Client: How does an antibody grip a site where acidic side chains, which are costly to pull out of water, sit among greasy ones, many of them on loops? My target is a bacterial DUF7660 domain-containing protein.

Target sequence: MGDRLFEVLEAVQDEASFVGFAELLAADRRSADSLAITLDGFQGEWANQSIADFLEAASAWATSSSFGELPGPKPSNPWQAFALFLWAGRIYE

Starting antibody Fv: VH: QVQLVQSGAEVKKPGASVKVSCKAFGYDINIGYMHWVRQAPGQGLEWVGWIKPRKGETNYAQKFQGRVTMTRDTSISTAYMELSRLRSDDTAVYYCARTRASIPGLDIWGQGTMVTVSS VL: DIQMTQSPSSVSASVGDRVTIACRASESVEIYVNWYQQRPGKAPQLLIYAASNLHSGVPSRFSGSGSGTDFTLTINSLQPEDFATYYCQQNLKAPATFGGGTKLEIK

Here is the predicted structure of the unmutated complex.
């Protein structure tokens, strides 16, 4: 699921494709709900479980990576950049 | 090249403390968790605990609670484990090892640090 | 604490043999069992994560299976470099307990 979801992220270019990505991300979050949270705090491929942890992780990623310049390049498309921010909320530990 | 490099061997007397360092190369130490695992001579592996370097959150095995402190300095990509009130049965090789969501096993290990506690 | 009971504690085998190592958890750990190989004098190395996933660079002769409480590591055609000690570990609940180890020796 993660690989397919990242491919959809890479195709985000406008409002419609962004909303489509967000809907798939939400479905992926719901699928993870049936899995155990491991001792490292992972639930499936999700590093962050609460809304607060998700937002905090995305923000920390944005600060520490200069919004994706590291490893870069940073997306020039703002819809794709926003999708990448949401993705960071899922995976940034 | 992703790698964890630990500080050198230590010889301590009972009652002392030891602080082992673990420096990360080739990846962002803020990603994932750093675990500490020990192995007494001729024995199996024993989990000590983990630290999440980004937040500094820790989780210790109950056996070590009160004697172990795990810290980090992310500016130098280094995690630390300090064990106090040492006794002879703390003699072991101490390993740091990381885990990540994408590989939820200890995928990279340090070389180990021998800590010998003798009177 | 979840106890991980590993069997056998040692095994003698010849190059080319198939070897199976078992690991039993004292309560369900779902799929959250990892397997490690440790050669003498070296740090452990990850072989299998999440019961059945082969870590990058690990030969395909290694495989893992199981869920719940019963797990196995299988080496299908034993090679000289496979003589080492093998550990299972659960990582569902702290403390992340290891099995007692299985020493694989050449016959």
């Amino acid at each position: 699921m993660g690989d397919r979801l990242f491919e959809v992220l890479e195709a985000v270019q406008d409002e419609a494709s962004f909303v489509g990505f967000a809907e798939l991300l939400a479905a992926d979050r719901r699928s993870a709900d049936s899995l155990a949270i491991t001792l490292d705090g992972f639930q499936g491929e999700w590093a962050n479980q609460s809304i607060a942890d998700f937002l905090e992780a995305a923000s920390a990623w944005a600060t520490s990576s200069s919004f994706g310049e590291l490893p870069g390049p940073k997306p020039s498309n703002p819809w794709q950049a926003f999708a990448l921010f949401l993705w960071a909320g899922r995976i940034y530990e | 090249q992703v790698q964890l490099v630990q500080s050198g061997a230590e010889v301590k007397k009972p009652g002392a403390s030891v602080k082992v360092s673990c420096k990360a190369f080739g990846y962002d130490i803020n990603i994932g968790y750093m675990h500490w695992v020990r192995q007494a001579p001729g024995q199996g592996l024993e989990w000590v605990g983990w630290i999440k370097p980004r937040k500094g959150e820790t989780n210790y095995a109950q056996k070590f609670q009160g004697r172990v402190t795990m810290t980090r300095d992310t500016s130098i990509s280094t995690a630390y484990m300090e064990l106090s009130r040492l006794r002879s049965d703390d003699t072991a090789v101490y390993y740091c090892a990381r885990t990540r969501a994408s590989i939820p096993g200890l995928d990279i290990w340090g070389q180990g640090t021998m800590v010998t506690v003798s009177s | 604490d979840i106890q991980m009971t590993q069997s056998p504690s040692s095994v003698s085998a010849s190059v080319g043999d198939r070897v199976t190592i078992a690991c039993r958890a004292s309560e369900s750990v779902e799929i959250y069992v990892n397997w490690y190989q440790q050669r003498p004098g070296k740090a452990p190395q990850l072989l299998i994560y999440a019961a059945s996933n082969l870590h990058s660079g690990v030969p395909s002769r290694f495989s893992g299976s199981g869920s719940g409480t019963d797990f196995t590591l299988t080496i299908n055609s034993l090679q000289p470099e496979d003589f080492a000690t093998y550990y299972c570990q659960q990582n569902l609940k702290a403390p992340a307990t290891f099995g007692g180890g299985t020493k694989l020796e050449i016959k």

Consultant: The binding effects I describe are all predicted by computation, as are the structures, and none is measured. Numbering is sequential along each chain and follows no antibody scheme. At the start, the light chain meets target Thr38 and Leu39, while the heavy chain reaches from target Leu39, Asp40 and Phe42 across an acidic helix to the terminal Tyr92 and Glu93.

Client: What happens with heavy-chain Ile31Glu and light-chain Asn91Glu?

Consultant: They are expected to hurt, so the start remains the baseline. The original residues lie against target Tyr92 and Leu39, respectively. The mutant has no reliably modelled pose, so repulsion from this acidic site is only a guess.

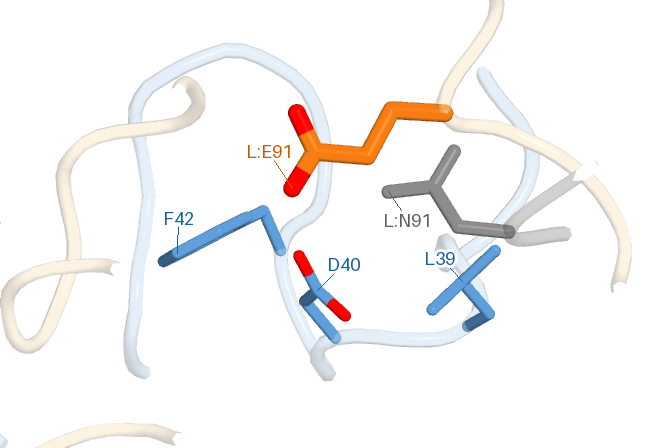
Light-chain Asn91Glu near target Leu39, Asp40 and Phe42, with the old side chain gray, the new one orange and target residues blue. Dashes in these pictures mark polar contacts in a single prediction; only those that persist from model to model count as bonds in the text.

Client: And heavy-chain Tyr33His with light-chain Asn91Leu?

Consultant: This pair is expected to help greatly and becomes the baseline. In CDR-H1, tyrosine hydrogen-bonds to the backbone of target Asp40. Histidine bonds to both Asp40 and Glu93 while still resting on Phe42, and its two ring nitrogens plausibly suit that acidic pair. The CDR-L3 leucine keeps the backbone bond to target Leu39 and offers it a greasier neighbour. Either mutation could carry the gain.

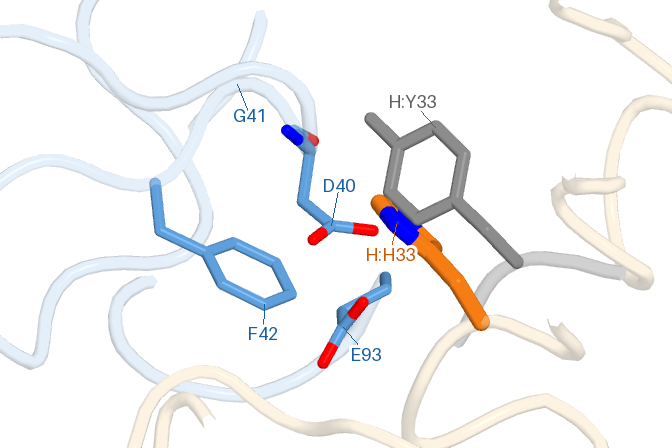
Heavy-chain Tyr33His with target Asp40, Phe42 and Glu93.

Client: What about heavy-chain Asn59Ile and light-chain Lys93Glu?

Consultant: These are expected to hurt, and the baseline stays. Both positions only graze target Leu39, before and after. Elsewhere, backbone bonds disappear between heavy-chain Asn30 and target Glu93 and between light-chain Leu91 and target Leu39, so the cost may be indirect.

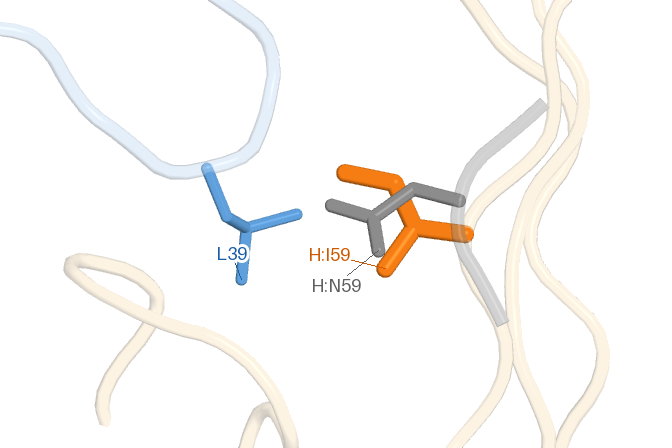
Heavy-chain Asn59Ile beside target Leu39.

Client: Suppose heavy-chain His33Tyr comes with light-chain Ala96Thr?

Consultant: That is expected to hurt badly, so neither is kept. The reversion removes the histidine linking target Asp40 and Glu93, whereas the alanine hardly meets Leu39. I suspect the lost histidine, but there is no dependable structure to inspect.

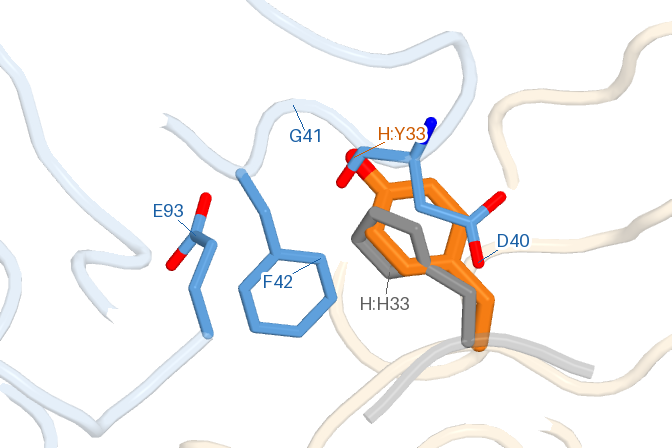
Heavy-chain His33Tyr with target Asp40, Phe42 and Glu93.

Client: How do heavy-chain Asp28Thr and light-chain Tyr32Gln fare?

Consultant: They are expected to hurt severely and are dropped. The aspartate only brushes target Tyr92, but the CDR-L1 tyrosine covers target Thr38 and bonds to the Ala36 backbone. Glutamine may be a poor substitute for that ring, though this design's placement is too uncertain to tell.

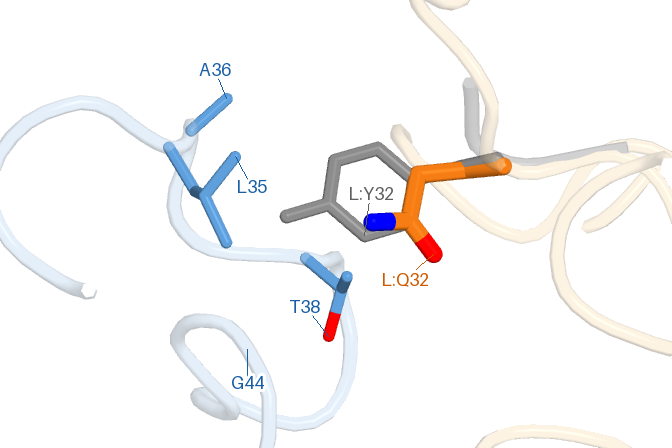
Light-chain Tyr32Gln near target Ala36 and Thr38.

Client: And heavy-chain His33Leu with light-chain Leu92His?

Consultant: The baseline holds, as these are expected to hurt greatly. Leucine preserves the packing against target Asp40 and Phe42 but cannot make histidine's hydrogen bonds to Asp40 and Glu93, suggesting that filling this space is not enough. The new light-chain histidine retains the backbone bond to target Leu39.

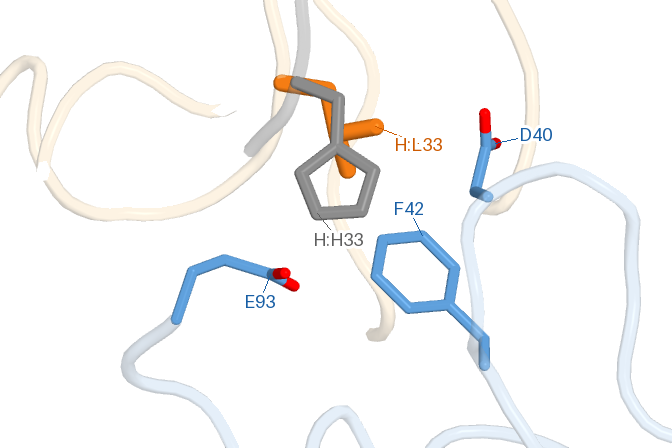
Heavy-chain His33Leu with target Asp40, Phe42 and Glu93.

Client: What do heavy-chain Asn30Val and Trp50Val do?

Consultant: They are expected to make little difference and are not adopted. Asparagine contacts target Tyr92 and Glu93, and the CDR-H2 tryptophan lies over target Leu39 and Asp40, bonding to the Leu39 backbone. The valines scarcely reach those partners. The contacts do not explain why so much loss is tolerated.

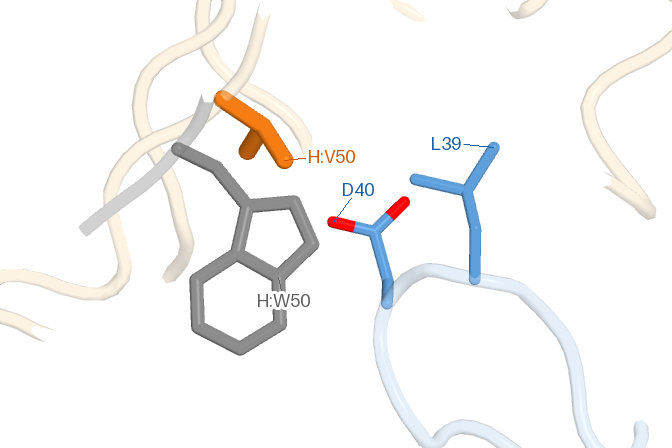
Heavy-chain Trp50Val beside target Leu39 and Asp40.

Client: In CDR-H3, what about heavy-chain Ala101Pro and Pro104Gln?

Consultant: Together they are expected to help, and both enter the baseline. The new proline keeps alanine's contacts with target Phe42, Glu45 and Ala47, loses Trp46, and may stiffen the binder's loop. Glutamine replaces a proline that skims target Phe42, and its amide bonds to the Gly44 backbone. Heavy-chain Lys52 also gains a salt bridge to target Glu93.

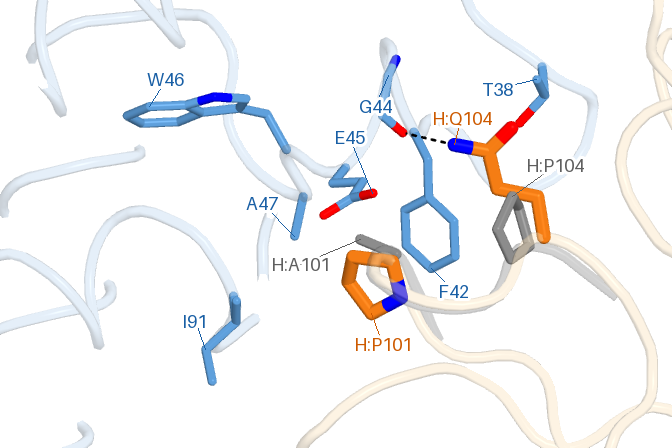
Heavy-chain Ala101Pro and Pro104Gln with target Phe42, Gly44, Glu45 and Ala47.

Client: And heavy-chain Arg100Leu with light-chain Tyr32Phe and Pro95Leu?

Consultant: This trio is expected to hurt sharply and is set aside. Phenylalanine still covers target Thr38 and adds Ala36, while both leucines stay as peripheral as the residues they replace. Those contacts explain little, although the salt bridge from heavy-chain Lys52 to target Glu93 is lost.

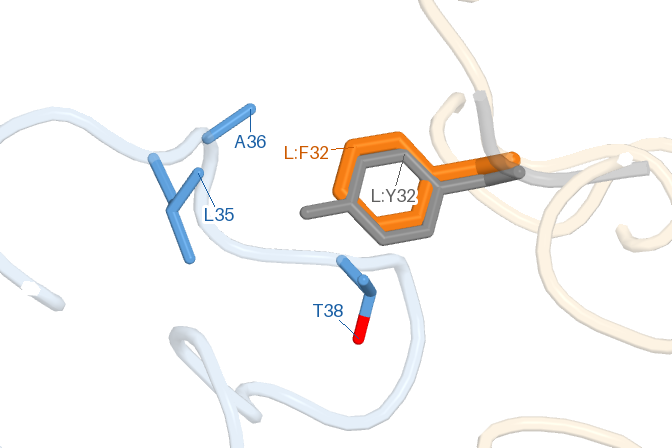
Light-chain Tyr32Phe near target Leu35, Ala36 and Thr38.

Client: How about heavy-chain Arg54His and light-chain Tyr32Trp?

Consultant: They are expected to hurt, leaving the baseline in place. The CDR-H2 arginine forms a salt bridge with target Glu56 and stretches along Ala60, Tyr92 and Glu93. Histidine, shorter and mostly neutral, keeps only the Glu93 contacts, which may account for the decline. Tryptophan sits on target Thr38 as tyrosine does.

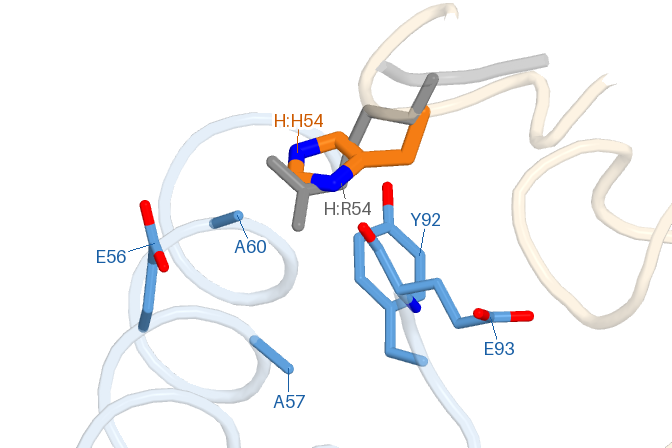
Heavy-chain Arg54His with target Glu56, Ala60, Tyr92 and Glu93.

Client: What follows from heavy-chain His33Arg, His35Val and Trp50Lys?

Consultant: The combination is expected to hurt and is not kept. Lysine gains a salt bridge to target Asp40, but valine loses a hydrogen bond to that residue. Arginine keeps a bond to its backbone while giving up those to the Asp40 and Glu93 side chains. Well-placed hydrogen bonds seem to matter more here than added positive charge.

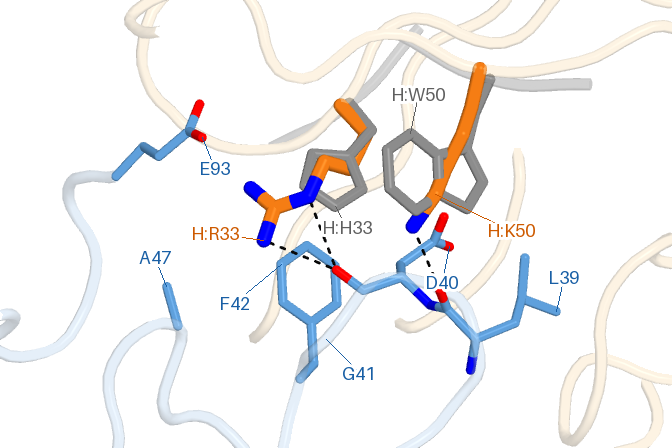
Heavy-chain His33Arg and Trp50Lys with target Leu39, Asp40, Phe42 and Glu93.

Client: And heavy-chain Trp50Asn with light-chain Lys93Tyr?

Consultant: The expected effect is neutral, so the baseline stands. Asparagine trades tryptophan's packing and its bond to the target Leu39 backbone for a hydrogen bond to Asp40. The light-chain position stays at the fringe of target Leu39. Again, the large ring appears dispensable.

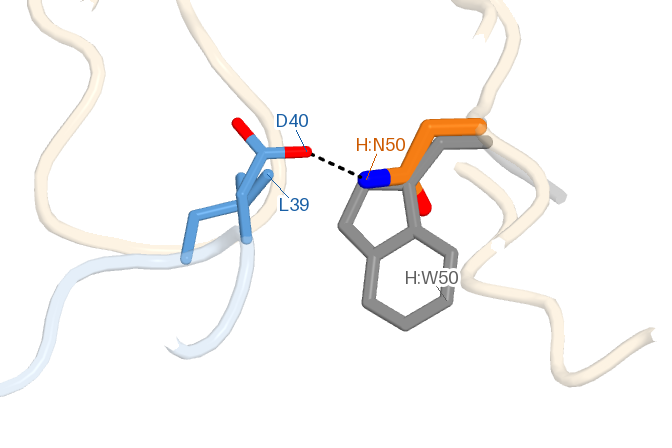
Heavy-chain Trp50Asn beside target Leu39 and Asp40.

Client: What about heavy-chain Thr99Ile and Arg100Glu?

Consultant: These are expected to help and are carried forward. Isoleucine gives up threonine's hydrogen bond to target Asp40 but still lies against it and now reaches Phe42, a natural partner for a hydrocarbon side chain. Glutamate, like arginine, hardly touches that ring. Better packing is a plausible reason, though the two mutations are not separated.

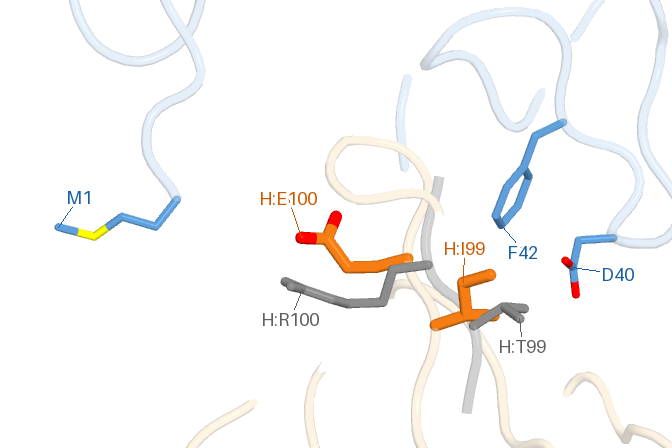
Heavy-chain Thr99Ile and Arg100Glu near target Asp40 and Phe42.

Client: And heavy-chain Pro101Trp with light-chain Ala96Leu?

Consultant: They are expected to hurt a great deal, and both are discarded. Tryptophan reaches target Trp87 but abandons proline's contacts with Phe42 and Ala47. Leucine meets target Leu39 as alanine does, while heavy-chain Trp50 loses its bond to that residue's backbone. Extra bulk at either position may disturb the fit.

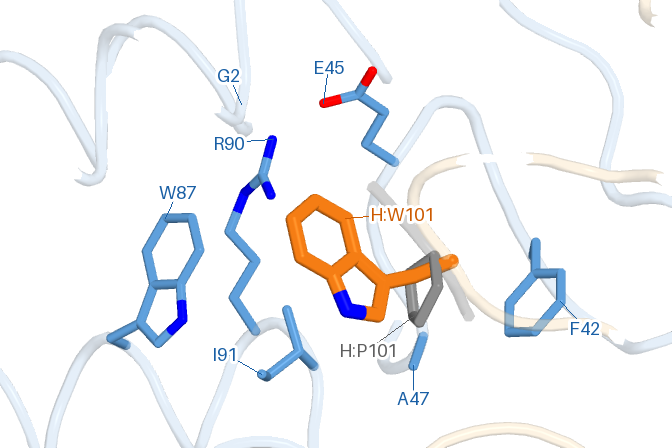
Heavy-chain Pro101Trp with target Phe42, Glu45, Ala47, Trp87 and Ile91.

Client: How do heavy-chain Ile31Tyr and Ile103Val fare with light-chain Ala94Ser?

Consultant: The three are expected to help, giving a new baseline. Tyrosine keeps isoleucine's contacts with target Ile91 and Tyr92 and extends to Trp61, adding both packing and a hydrogen bond. Valine has no consistent target contact, and serine only skirts target Leu39. That makes tyrosine the likeliest contributor, although no design isolates it.

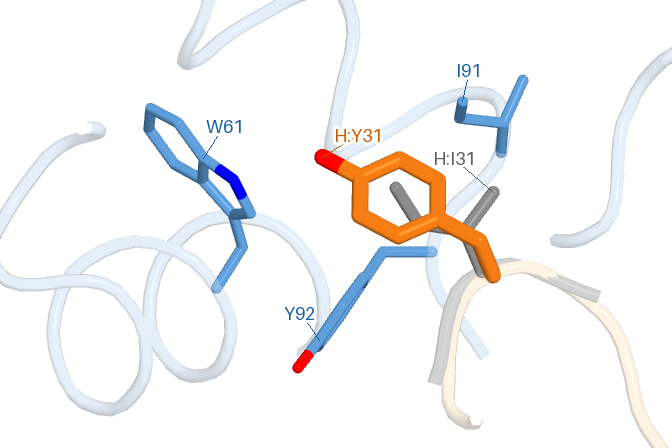
Heavy-chain Ile31Tyr with target Trp61, Ile91 and Tyr92.

Client: What do light-chain Leu92Tyr and Lys93Arg bring?

Consultant: No real change is expected, and neither is retained. Tyrosine preserves the backbone bond to target Leu39 and adds packing on Ala36. Arginine bonds to the target Ile37 backbone, where lysine makes little contact. These additions bring no evident benefit.

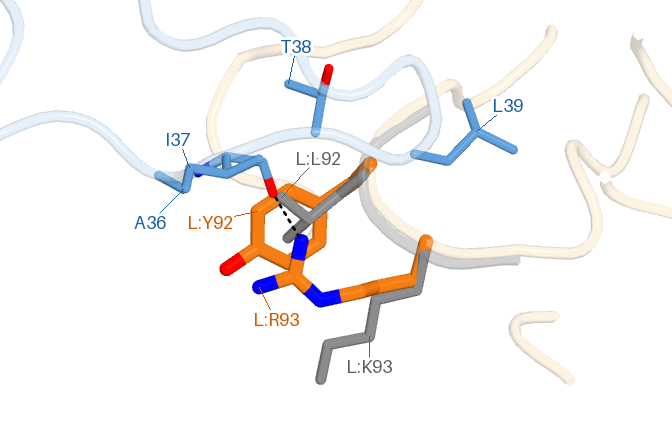
Light-chain Leu92Tyr and Lys93Arg along target Ala36, Ile37, Thr38 and Leu39.

Client: And heavy-chain His33Met with light-chain Lys93His?

Consultant: This pair is expected to hurt heavily, so the baseline stays. No trustworthy arrangement emerges, but methionine lacks the donors that histidine offers target Asp40 and Glu93. Since the light-chain lysine is marginal to the interface, the heavy-chain mutation is the stronger suspect.

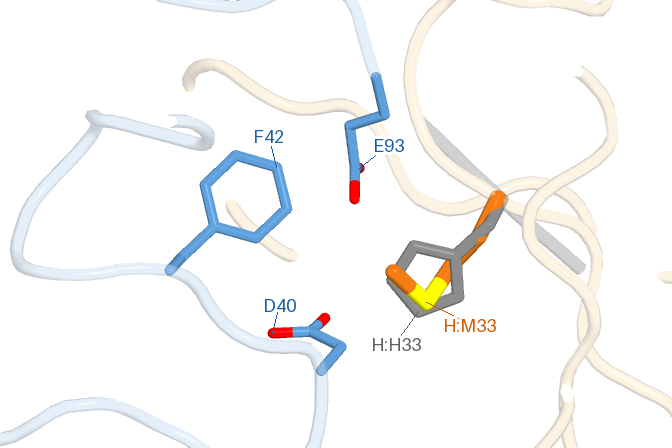
Heavy-chain His33Met with target Asp40, Phe42 and Glu93.

Client: Which design comes out best overall?

Consultant: The one carrying heavy-chain Ile31Tyr, Tyr33His, Thr99Ile, Arg100Glu, Ala101Pro, Ile103Val and Pro104Gln, plus light-chain Asn91Leu and Ala94Ser. Together these are expected to help greatly relative to the start, and the interface is modelled with confidence.

Final sequence: VH: QVQLVQSGAEVKKPGASVKVSCKAFGYDINYGHMHWVRQAPGQGLEWVGWIKPRKGETNYAQKFQGRVTMTRDTSISTAYMELSRLRSDDTAVYYCARIEPSVQGLDIWGQGTMVTVSS VL: DIQMTQSPSSVSASVGDRVTIACRASESVEIYVNWYQQRPGKAPQLLIYAASNLHSGVPSRFSGSGSGTDFTLTINSLQPEDFATYYCQQLLKSPATFGGGTKLEIK

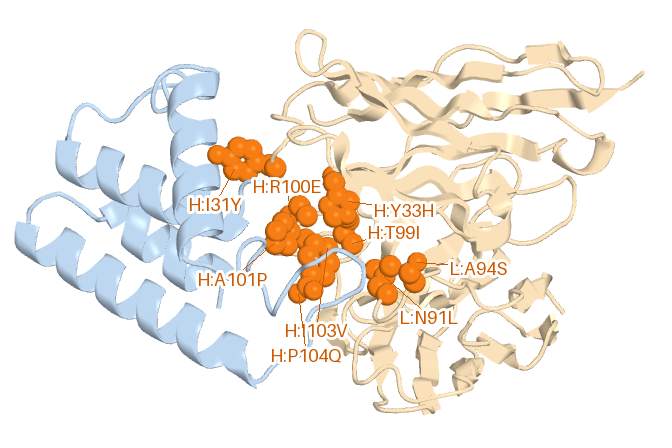
The whole final complex, with the target pale blue, the binder pale orange and side chains that differ from the start as orange spheres.

Client: So what does this target want from a binder?

Consultant: The predictions favor compact hydrogen-bond donors for its acids, surrounded by snug packing. Heavy-chain His33 links target Asp40 and Glu93, supported by heavy-chain His35, and every design replacing it fares worse. Long basic side chains fit in CDR-H2, where heavy-chain Lys52, Arg54 and Lys55 meet target Glu93 and Glu56.

Around target Phe42, the favored designs have modest hydrophobic residues, heavy-chain Ile99 and Pro101, with heavy-chain Gln104 bonding to the nearby target backbone. They also set heavy-chain Tyr31 against target Trp61, light-chain Tyr32 against target Thr38, and light-chain Leu91 against target Leu39, whose backbone pairs with CDR-L3.

The predictions argue against replacing light-chain Tyr32, enlarging heavy-chain Pro101 and light-chain Ala96 together, or trading the histidines' bonds for charge or grease alone. Heavy-chain Trp50 looks more negotiable. Because the mutations always come in groups, each preference for a single position remains an inference.